The binder covers a patch of an archaeal TIGR04076 family protein where an exposed strand runs beside a tryptophan, a tyrosine and an acidic loop.

Target: MYKLILEVTQVPKKCAAGYKIGDKIVIEDPKIMLNESTNVCLYALSSLMPYLTPLSRELMKDDWMSNVTELSCQDPSDAVRFRVTRVKSTP

Starting minibinder, 66 residues: MRIILIPDKDGILNIIVIKDDGEEFTVILRPSKRYGYADIIDPNGKIYQVPEYEMRSKLNEVINRQ

This is the structural model for those sequences.
Amino acid sequence: MYKLILEVTQVPKKCAAGYKIGDKIVIEDPKIMLNESTNVCLYALSSLMPYLTPLSRELMKDDWMSNVTELSCQDPSDAVRFRVTRVKSTP
Amino acid sequence: MRIILIPDKDGILNIIVIKDDGEEFTVILRPSKRYGYADIIDPNGKIYQVPEYEMRSKLNEVINRQ
Repeated sequence: MYKLILEVTQVPKKCAAGYKIGDKIVIEDPKIMLNESTNVCLYALSSLMPYLTPLSRELMKDDWMSNVTELSCQDPSDAVRFRVTRVKSTP
Repeated sequence: MRIILIPDKDGILNIIVIKDDGEEFTVILRPSKRYGYADIIDPNGKIYQVPEYEMRSKLNEVINRQ
């Protein structure tokens, strides 16, 4: 399993969730780690949820998802954007 | 290679692929009209209708073919 660190790299002019560049959301599926995370935008979470679970799993090197480095919200021209880092949970 | 995921309305996913040479292309994943199927749209507009359980392998094929 992989811990996901979503780091805000872009904020829209009017960000209702109040994100700032560098803010983090840390996910250890199925949990959001509140002590390591800022506020979580409901709409960002909703739009990204289907991809967070697959990204938390072991991925073969030739799987296209192993190359995913960024996630964006639904408003592509003025959206919150996250850099995704996957940290392996060591046995 | 770097990949950016941009979800859109109605379950549509834009997959932006940036090659090591800087060339960029987009693959679109969307729900198919046929239940239990997904549509994969390659950069040339060709639509592959596949069962959801084949979606990952077909996406790999389409992306790596480019």

The binder's first strand pairs with the target backbone between Asn67 and Ser72, while its second strand and helix meet target Trp64. All structures and outcomes here are computed, not measured. Mutations are always in the binder, and each variant is built on and compared with the best design so far.

## Variant 1

Problem: Binder Ile15, on the second strand, touches target Trp64. What does I15L do?

Solution: Predicted affinity rises, and I15L is kept. Leucine still meets Trp64, perhaps fitting the ring better with its different branching. Binder Arg2 also gains contact with target Thr69.

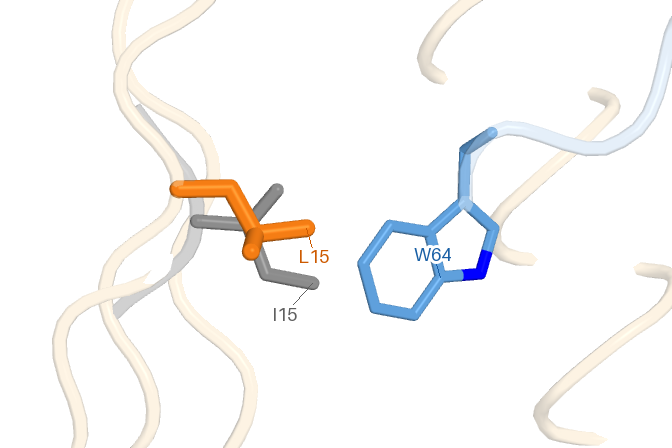
I15L beside target Trp64, with the old side chain gray, the new one orange and target residues blue. Only one of the repeated predictions is pictured each time, with dashes for its possible hydrogen bonds; the text counts only contacts that most of the models share.

## Variant 2

Problem: Binder Met1 touches target Asn67, Ile6 meets target Ser72 and Pro76, and Ile63 meets target Trp64. How do M1L, I6F and I63E fare?

Solution: They rank far worse, with no reliable placement of the binder. A charge against the tryptophan may be costly, but no mutation is isolated.

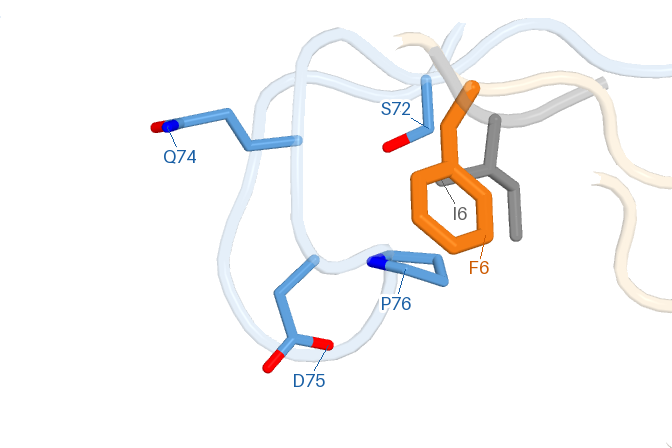
I6F with target Ser72, Gln74, Asp75 and Pro76.

## Variant 3

Problem: Binder Ile6 lies against target Ser72 and Pro76. What follows from I6R?

Solution: The variant is predicted to bind more weakly. Arginine keeps Ser72 but trades Pro76 for target Gln74, suggesting that a long, charged chain suits this strand position less well.

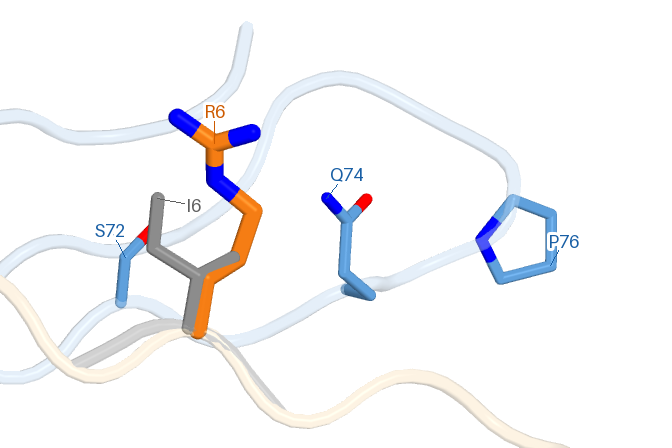
I6R with target Ser72, Gln74 and Pro76.

## Variant 4

Problem: Binder Leu5 sits among target Tyr51, Trp64, Val68 and Leu71. Binder Met1 touches target Asn67, and binder Asn60 hydrogen-bonds to Trp64's backbone. What of M1V, L5P and N60Q?

Solution: Predicted affinity falls sharply, and the binder's position becomes uncertain. Proline lacks the amide hydrogen used in strand pairing, making it a likely, though unproven, cause.

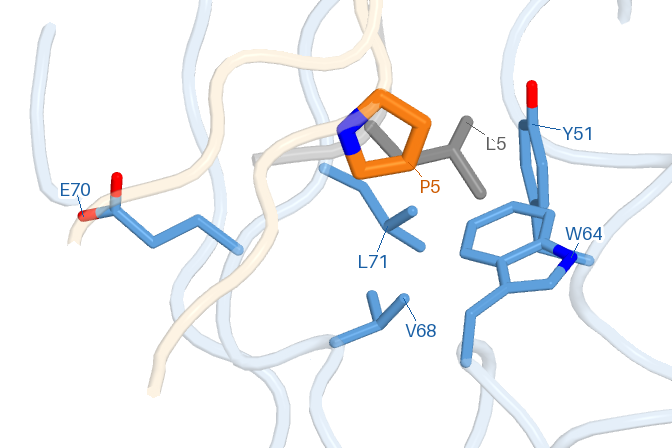
L5P with target Tyr51, Trp64, Val68, Glu70 and Leu71.

## Variant 5

Problem: Binder Ile6 meets target Ser72 and Pro76, Leu15 meets target Trp64, and Arg56 forms a salt bridge with target Asp63. Where do I6V, L15M and R56K rank?

Solution: They rank worse. All those interactions survive, so the contacts do not explain the loss.

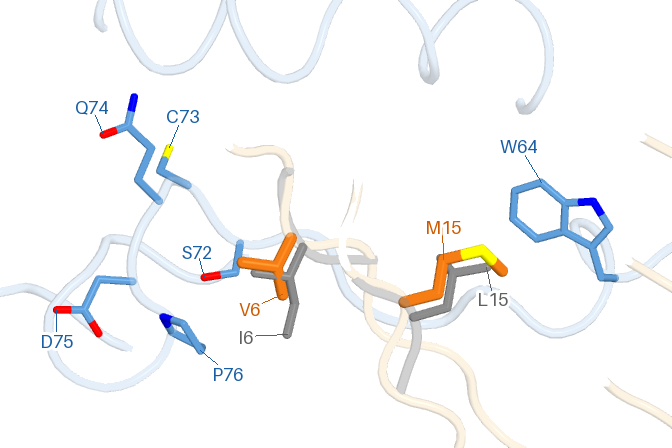
I6V and L15M with target Trp64 and Ser72 through Pro76.

## Variant 6

Problem: Binder Asp8, on the first strand, has no lasting contact with the target. What does D8L do?

Solution: Predicted affinity is essentially unchanged, and the mutation is not kept. Leucine reaches target Gln74, apparently to little benefit.

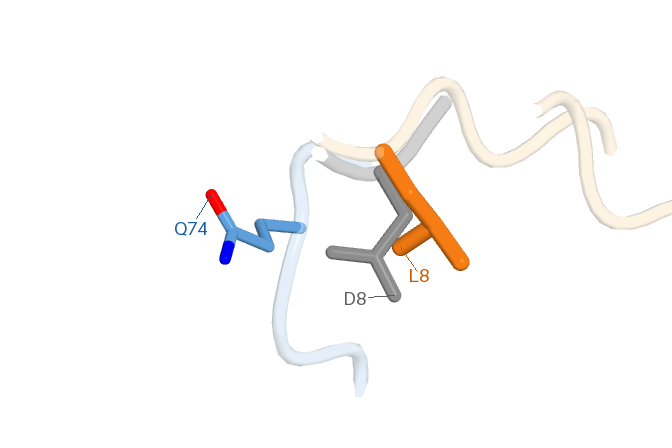
D8L beside target Gln74.

## Variant 7

Problem: Binder Arg2 touches target Thr69, Ile3 meets target Trp64, Asn67 and Val68, and binder Asn60 bonds to Trp64's backbone. How do R2S, I3L and N60Y fare?

Solution: The variant ranks worse. The strand keeps its contacts and Tyr60 reaches target Asp62, Asp63, Trp64 and Asn67, but binder Ile63 leaves Trp64. The added contacts may come at the expense of existing packing.

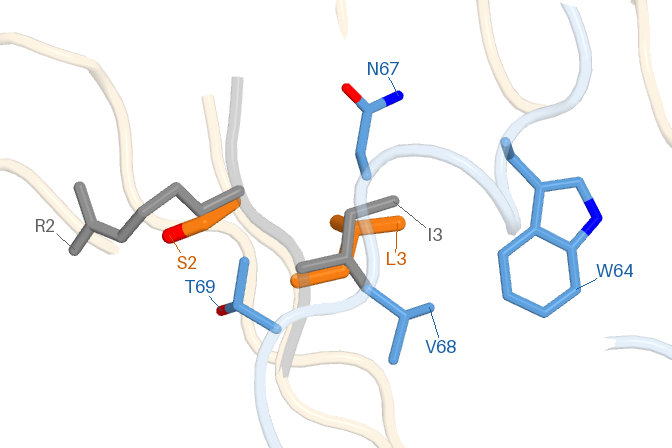
I3L and R2S with target Trp64, Asn67, Val68 and Thr69.

## Variant 8

Problem: On the binder's helix, Arg56 pairs with target Asp63, while binder Asp20 and Ala38 make no consistent target contact. What happens with D20E, A38Y and R56W?

Solution: The design is predicted to bind more tightly, and all three carry forward. Trp56 lies against target Pro54, Asp63, Trp64 and Met65 and hydrogen-bonds to Asp63. Its broad ring plausibly outweighs the lost salt bridge, although the other mutations, still off the interface, could contribute.

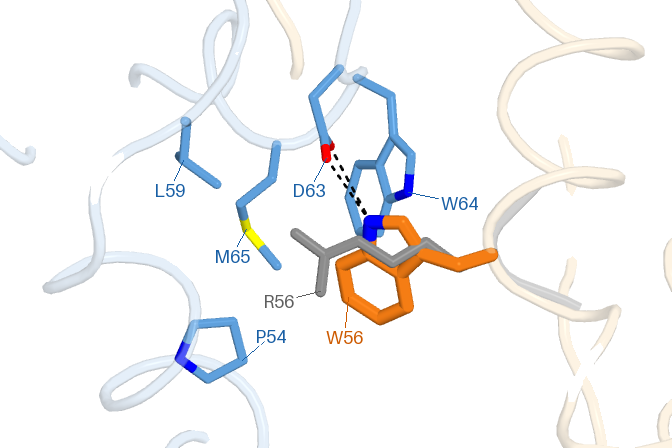
R56W with target Pro54, Leu59, Asp63, Trp64 and Met65.

## Variant 9

Problem: Binder Arg2, Leu13 and Ile63 touch target Thr69, Tyr51 and Trp64, respectively. What do R2Q, L13I and I63Q do?

Solution: Predicted affinity falls steeply. Gln2 and Ile13 keep their partners, but Gln63 disengages, and binder Trp56 loses target Met65 and its hydrogen bond to Asp63. Binder Leu29 and Met55 now reach Trp64, suggesting a less favorable repacking.

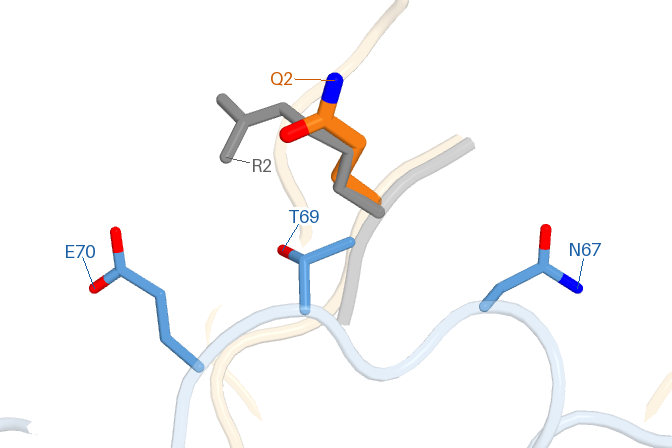
R2Q with target Asn67, Thr69 and Glu70.

## Variant 10

Problem: Binder Ile3 rests against target Trp64, Asn67 and Val68. How does I3M fare?

Solution: It ranks far worse. The contacts, backbone bonds included, are unchanged and offer no explanation. Flexible methionine may support the strand less well than beta-branched isoleucine.

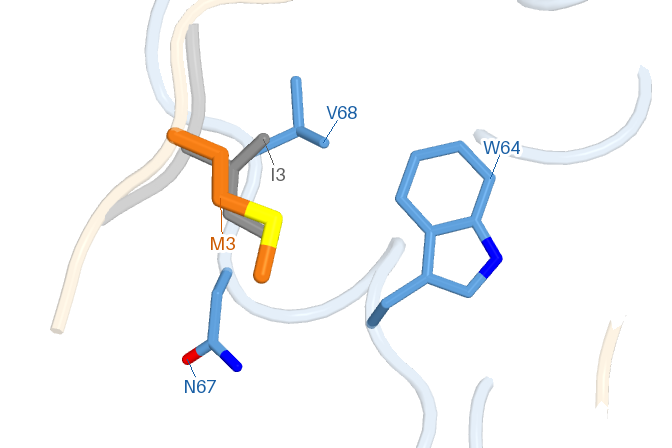
I3M with target Trp64, Asn67 and Val68.

## Variant 11

Problem: Binder Leu13 touches target Tyr51. What does L13I do alone?

Solution: The variant is predicted to bind much more weakly. Isoleucine still meets Tyr51, and binder Arg2 even gains a salt bridge with target Glu70, so side-chain shape probably matters here. This mutation could account for much of variant 9's loss.

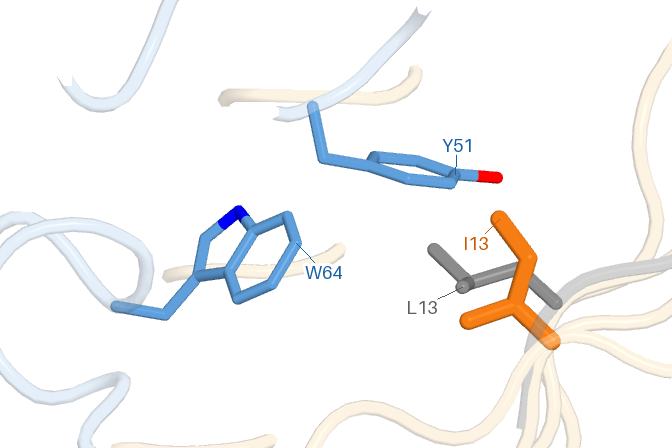
L13I with target Tyr51 and Trp64.

## Variant 12

Problem: Binder Asp8 grazes target Gln74, binder Phe25 is off the interface, and Trp56 meets target Pro54, Asp63, Trp64 and Met65. What of D8L, F25L and W56Y?

Solution: The variant ranks better, and all three are kept. Tyr56 gives up Pro54 but hydrogen-bonds to both Asp63 and Trp64, and binder Asn60 gains a bond to target Asp62's backbone. Neither new leucine holds a target contact, so tyrosine is the likeliest contributor, though it is not tested alone.

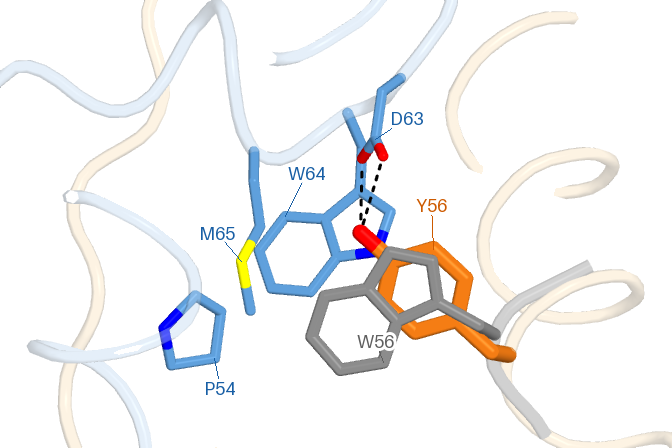
W56Y with target Pro54, Asp63, Trp64 and Met65.

## Variant 13

Problem: Ile63, on the binder's helix, leans on target Trp64. What follows from I63Y?

Solution: Predicted affinity falls. Tyr63 keeps Trp64 and hydrogen-bonds to target Asn67, but binder Met1 loses Asn67, and binder Tyr56 loses target Met65 and its bond to Trp64. The larger ring may crowd its neighbors.

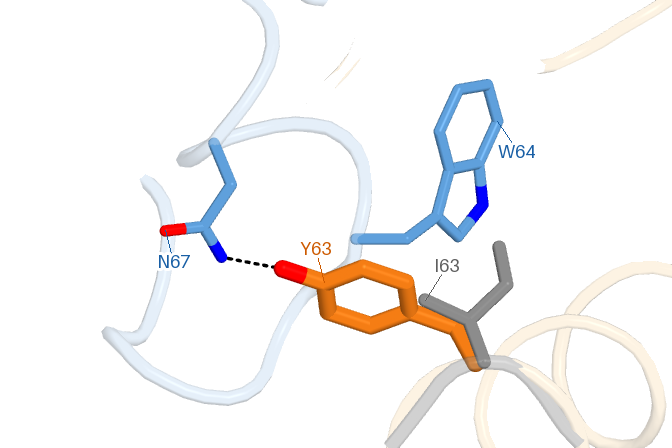
I63Y with target Trp64 and Asn67.

## Variant 14

Problem: Binder Met1 touches target Asn67, Leu5 fills the hydrophobic patch by target Tyr51, and Leu15 meets target Trp64. Where do M1K, L5S and L15Y rank?

Solution: They rank far worse, and no dependable complex emerges. Serine may leave the patch unfilled, while tyrosine may be too bulky beside Trp64.

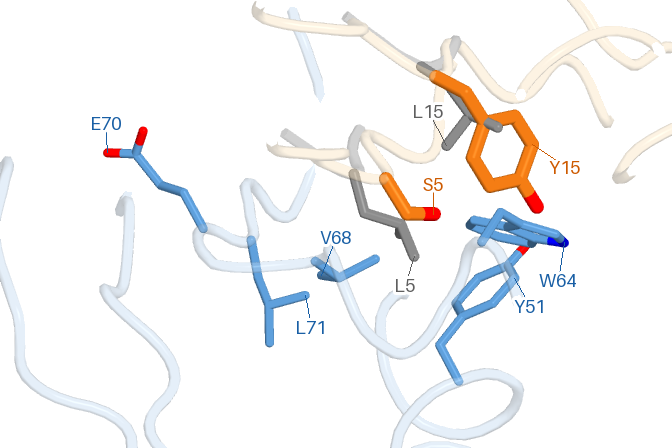
L5S and L15Y, overlaid on the earlier design's pose, with target Tyr51, Trp64, Val68, Glu70 and Leu71.

## Variant 15

Problem: Binder Arg2, Ile4 and Leu59 touch target Thr69, Glu70 and Trp64, respectively. What happens with R2S, I4A and L59K?

Solution: The design is predicted to bind far more weakly, with its placement unresolved. Smaller side chains may weaken the strand, and lysine would bring charge into hydrophobic packing.

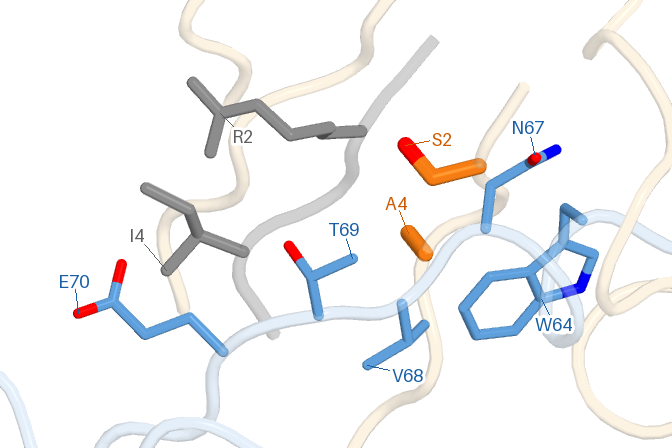
R2S and I4A, overlaid on the earlier design's pose, with target Trp64 and Asn67 through Glu70.

## Variant 16

Problem: Binder Ile6 touches target Ser72, binder Glu20 is off the interface, and Asn60 bonds to the backbone of target Asp62 and Trp64. How do I6L, E20D and N60Q fare?

Solution: They rank far worse. Leu6 adds target Gln74 and Pro76, and Gln60 keeps its bonds, but binder Tyr56 loses target Met65 and binder Asn64 loses its bond to Asp62. The longer glutamine may shift the helix, although its effect is not isolated.

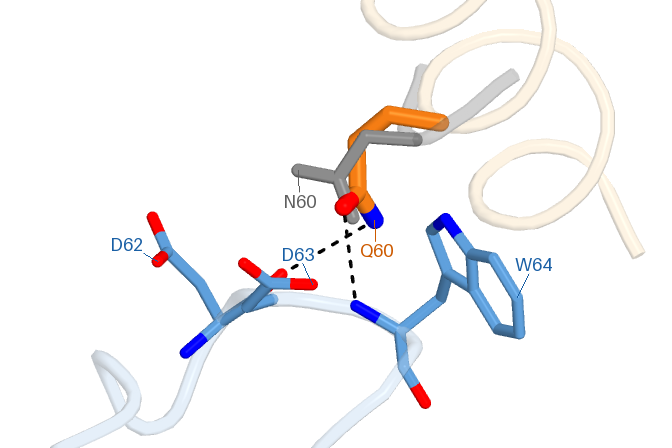
N60Q with target Asp62, Asp63 and Trp64.

## Variant 17

Problem: Binder Met1 and Ile4 touch target Asn67 and Glu70, respectively, while Asn60 bonds to target Asp62 and Trp64. What do M1S, I4Y and N60Y do?

Solution: Predicted affinity falls greatly, and the complex is too uncertain to show why. N60Y also appears in variant 7, hinting that a ring fits poorly there.

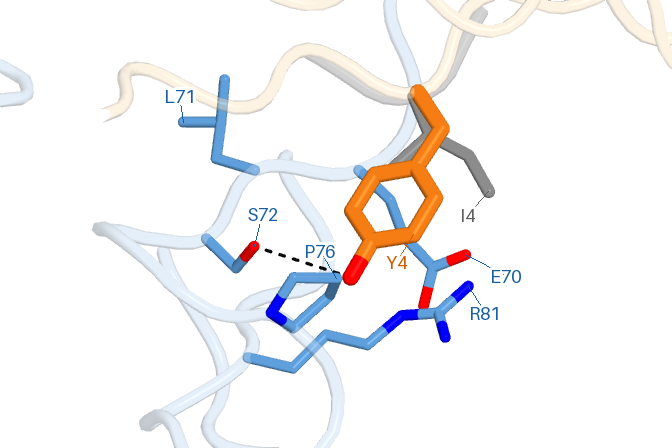
I4Y with target Glu70, Leu71, Ser72, Pro76 and Arg81.

## The final design

Variant 12 is the best overall and ranks far better than the start. Relative to that start, it carries D8L, I15L, D20E, F25L, A38Y and R56Y, and its interface is modelled with confidence.

Final sequence: MRIILIPLKDGILNLIVIKEDGEELTVILRPSKRYGYYDIIDPNGKIYQVPEYEMYSKLNEVINRQ

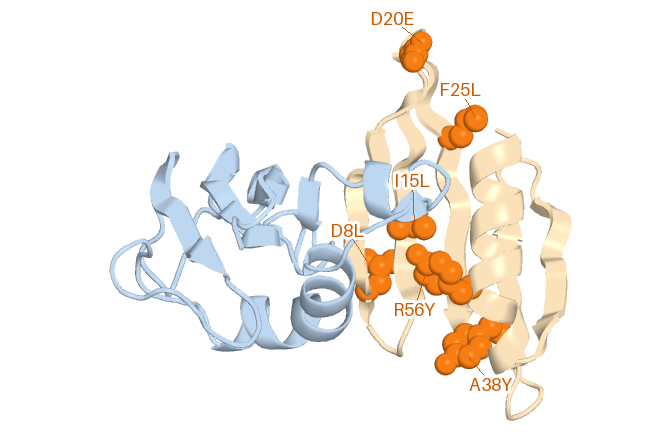
The final complex, with the target pale blue, the binder pale orange and side chains that differ from the start as orange spheres.

## What the target wants

The predictions favor a binder strand paired with the target's through positions 3 and 5, with Ile3 and Leu5 facing the hydrophobic surface around target Trp64. On the second strand, they prefer leucine to isoleucine at both 13, against target Tyr51, and 15, against Trp64. Isoleucine remains the choice at binder position 6.

On the binder's helix, they favor an aromatic hydrogen-bond donor at 56, especially tyrosine, aliphatic side chains at 59 and 63, and asparagine at 60 to reach the target backbone. The evidence for positions 5, 56, 59 and 60 comes only from combined mutations.

The predictions argue against proline in the paired stretch, methionine at 3, and polar or bulky replacements for the aliphatic residues around Trp64. Extra contacts alone are a poor guide, particularly when they displace existing ones.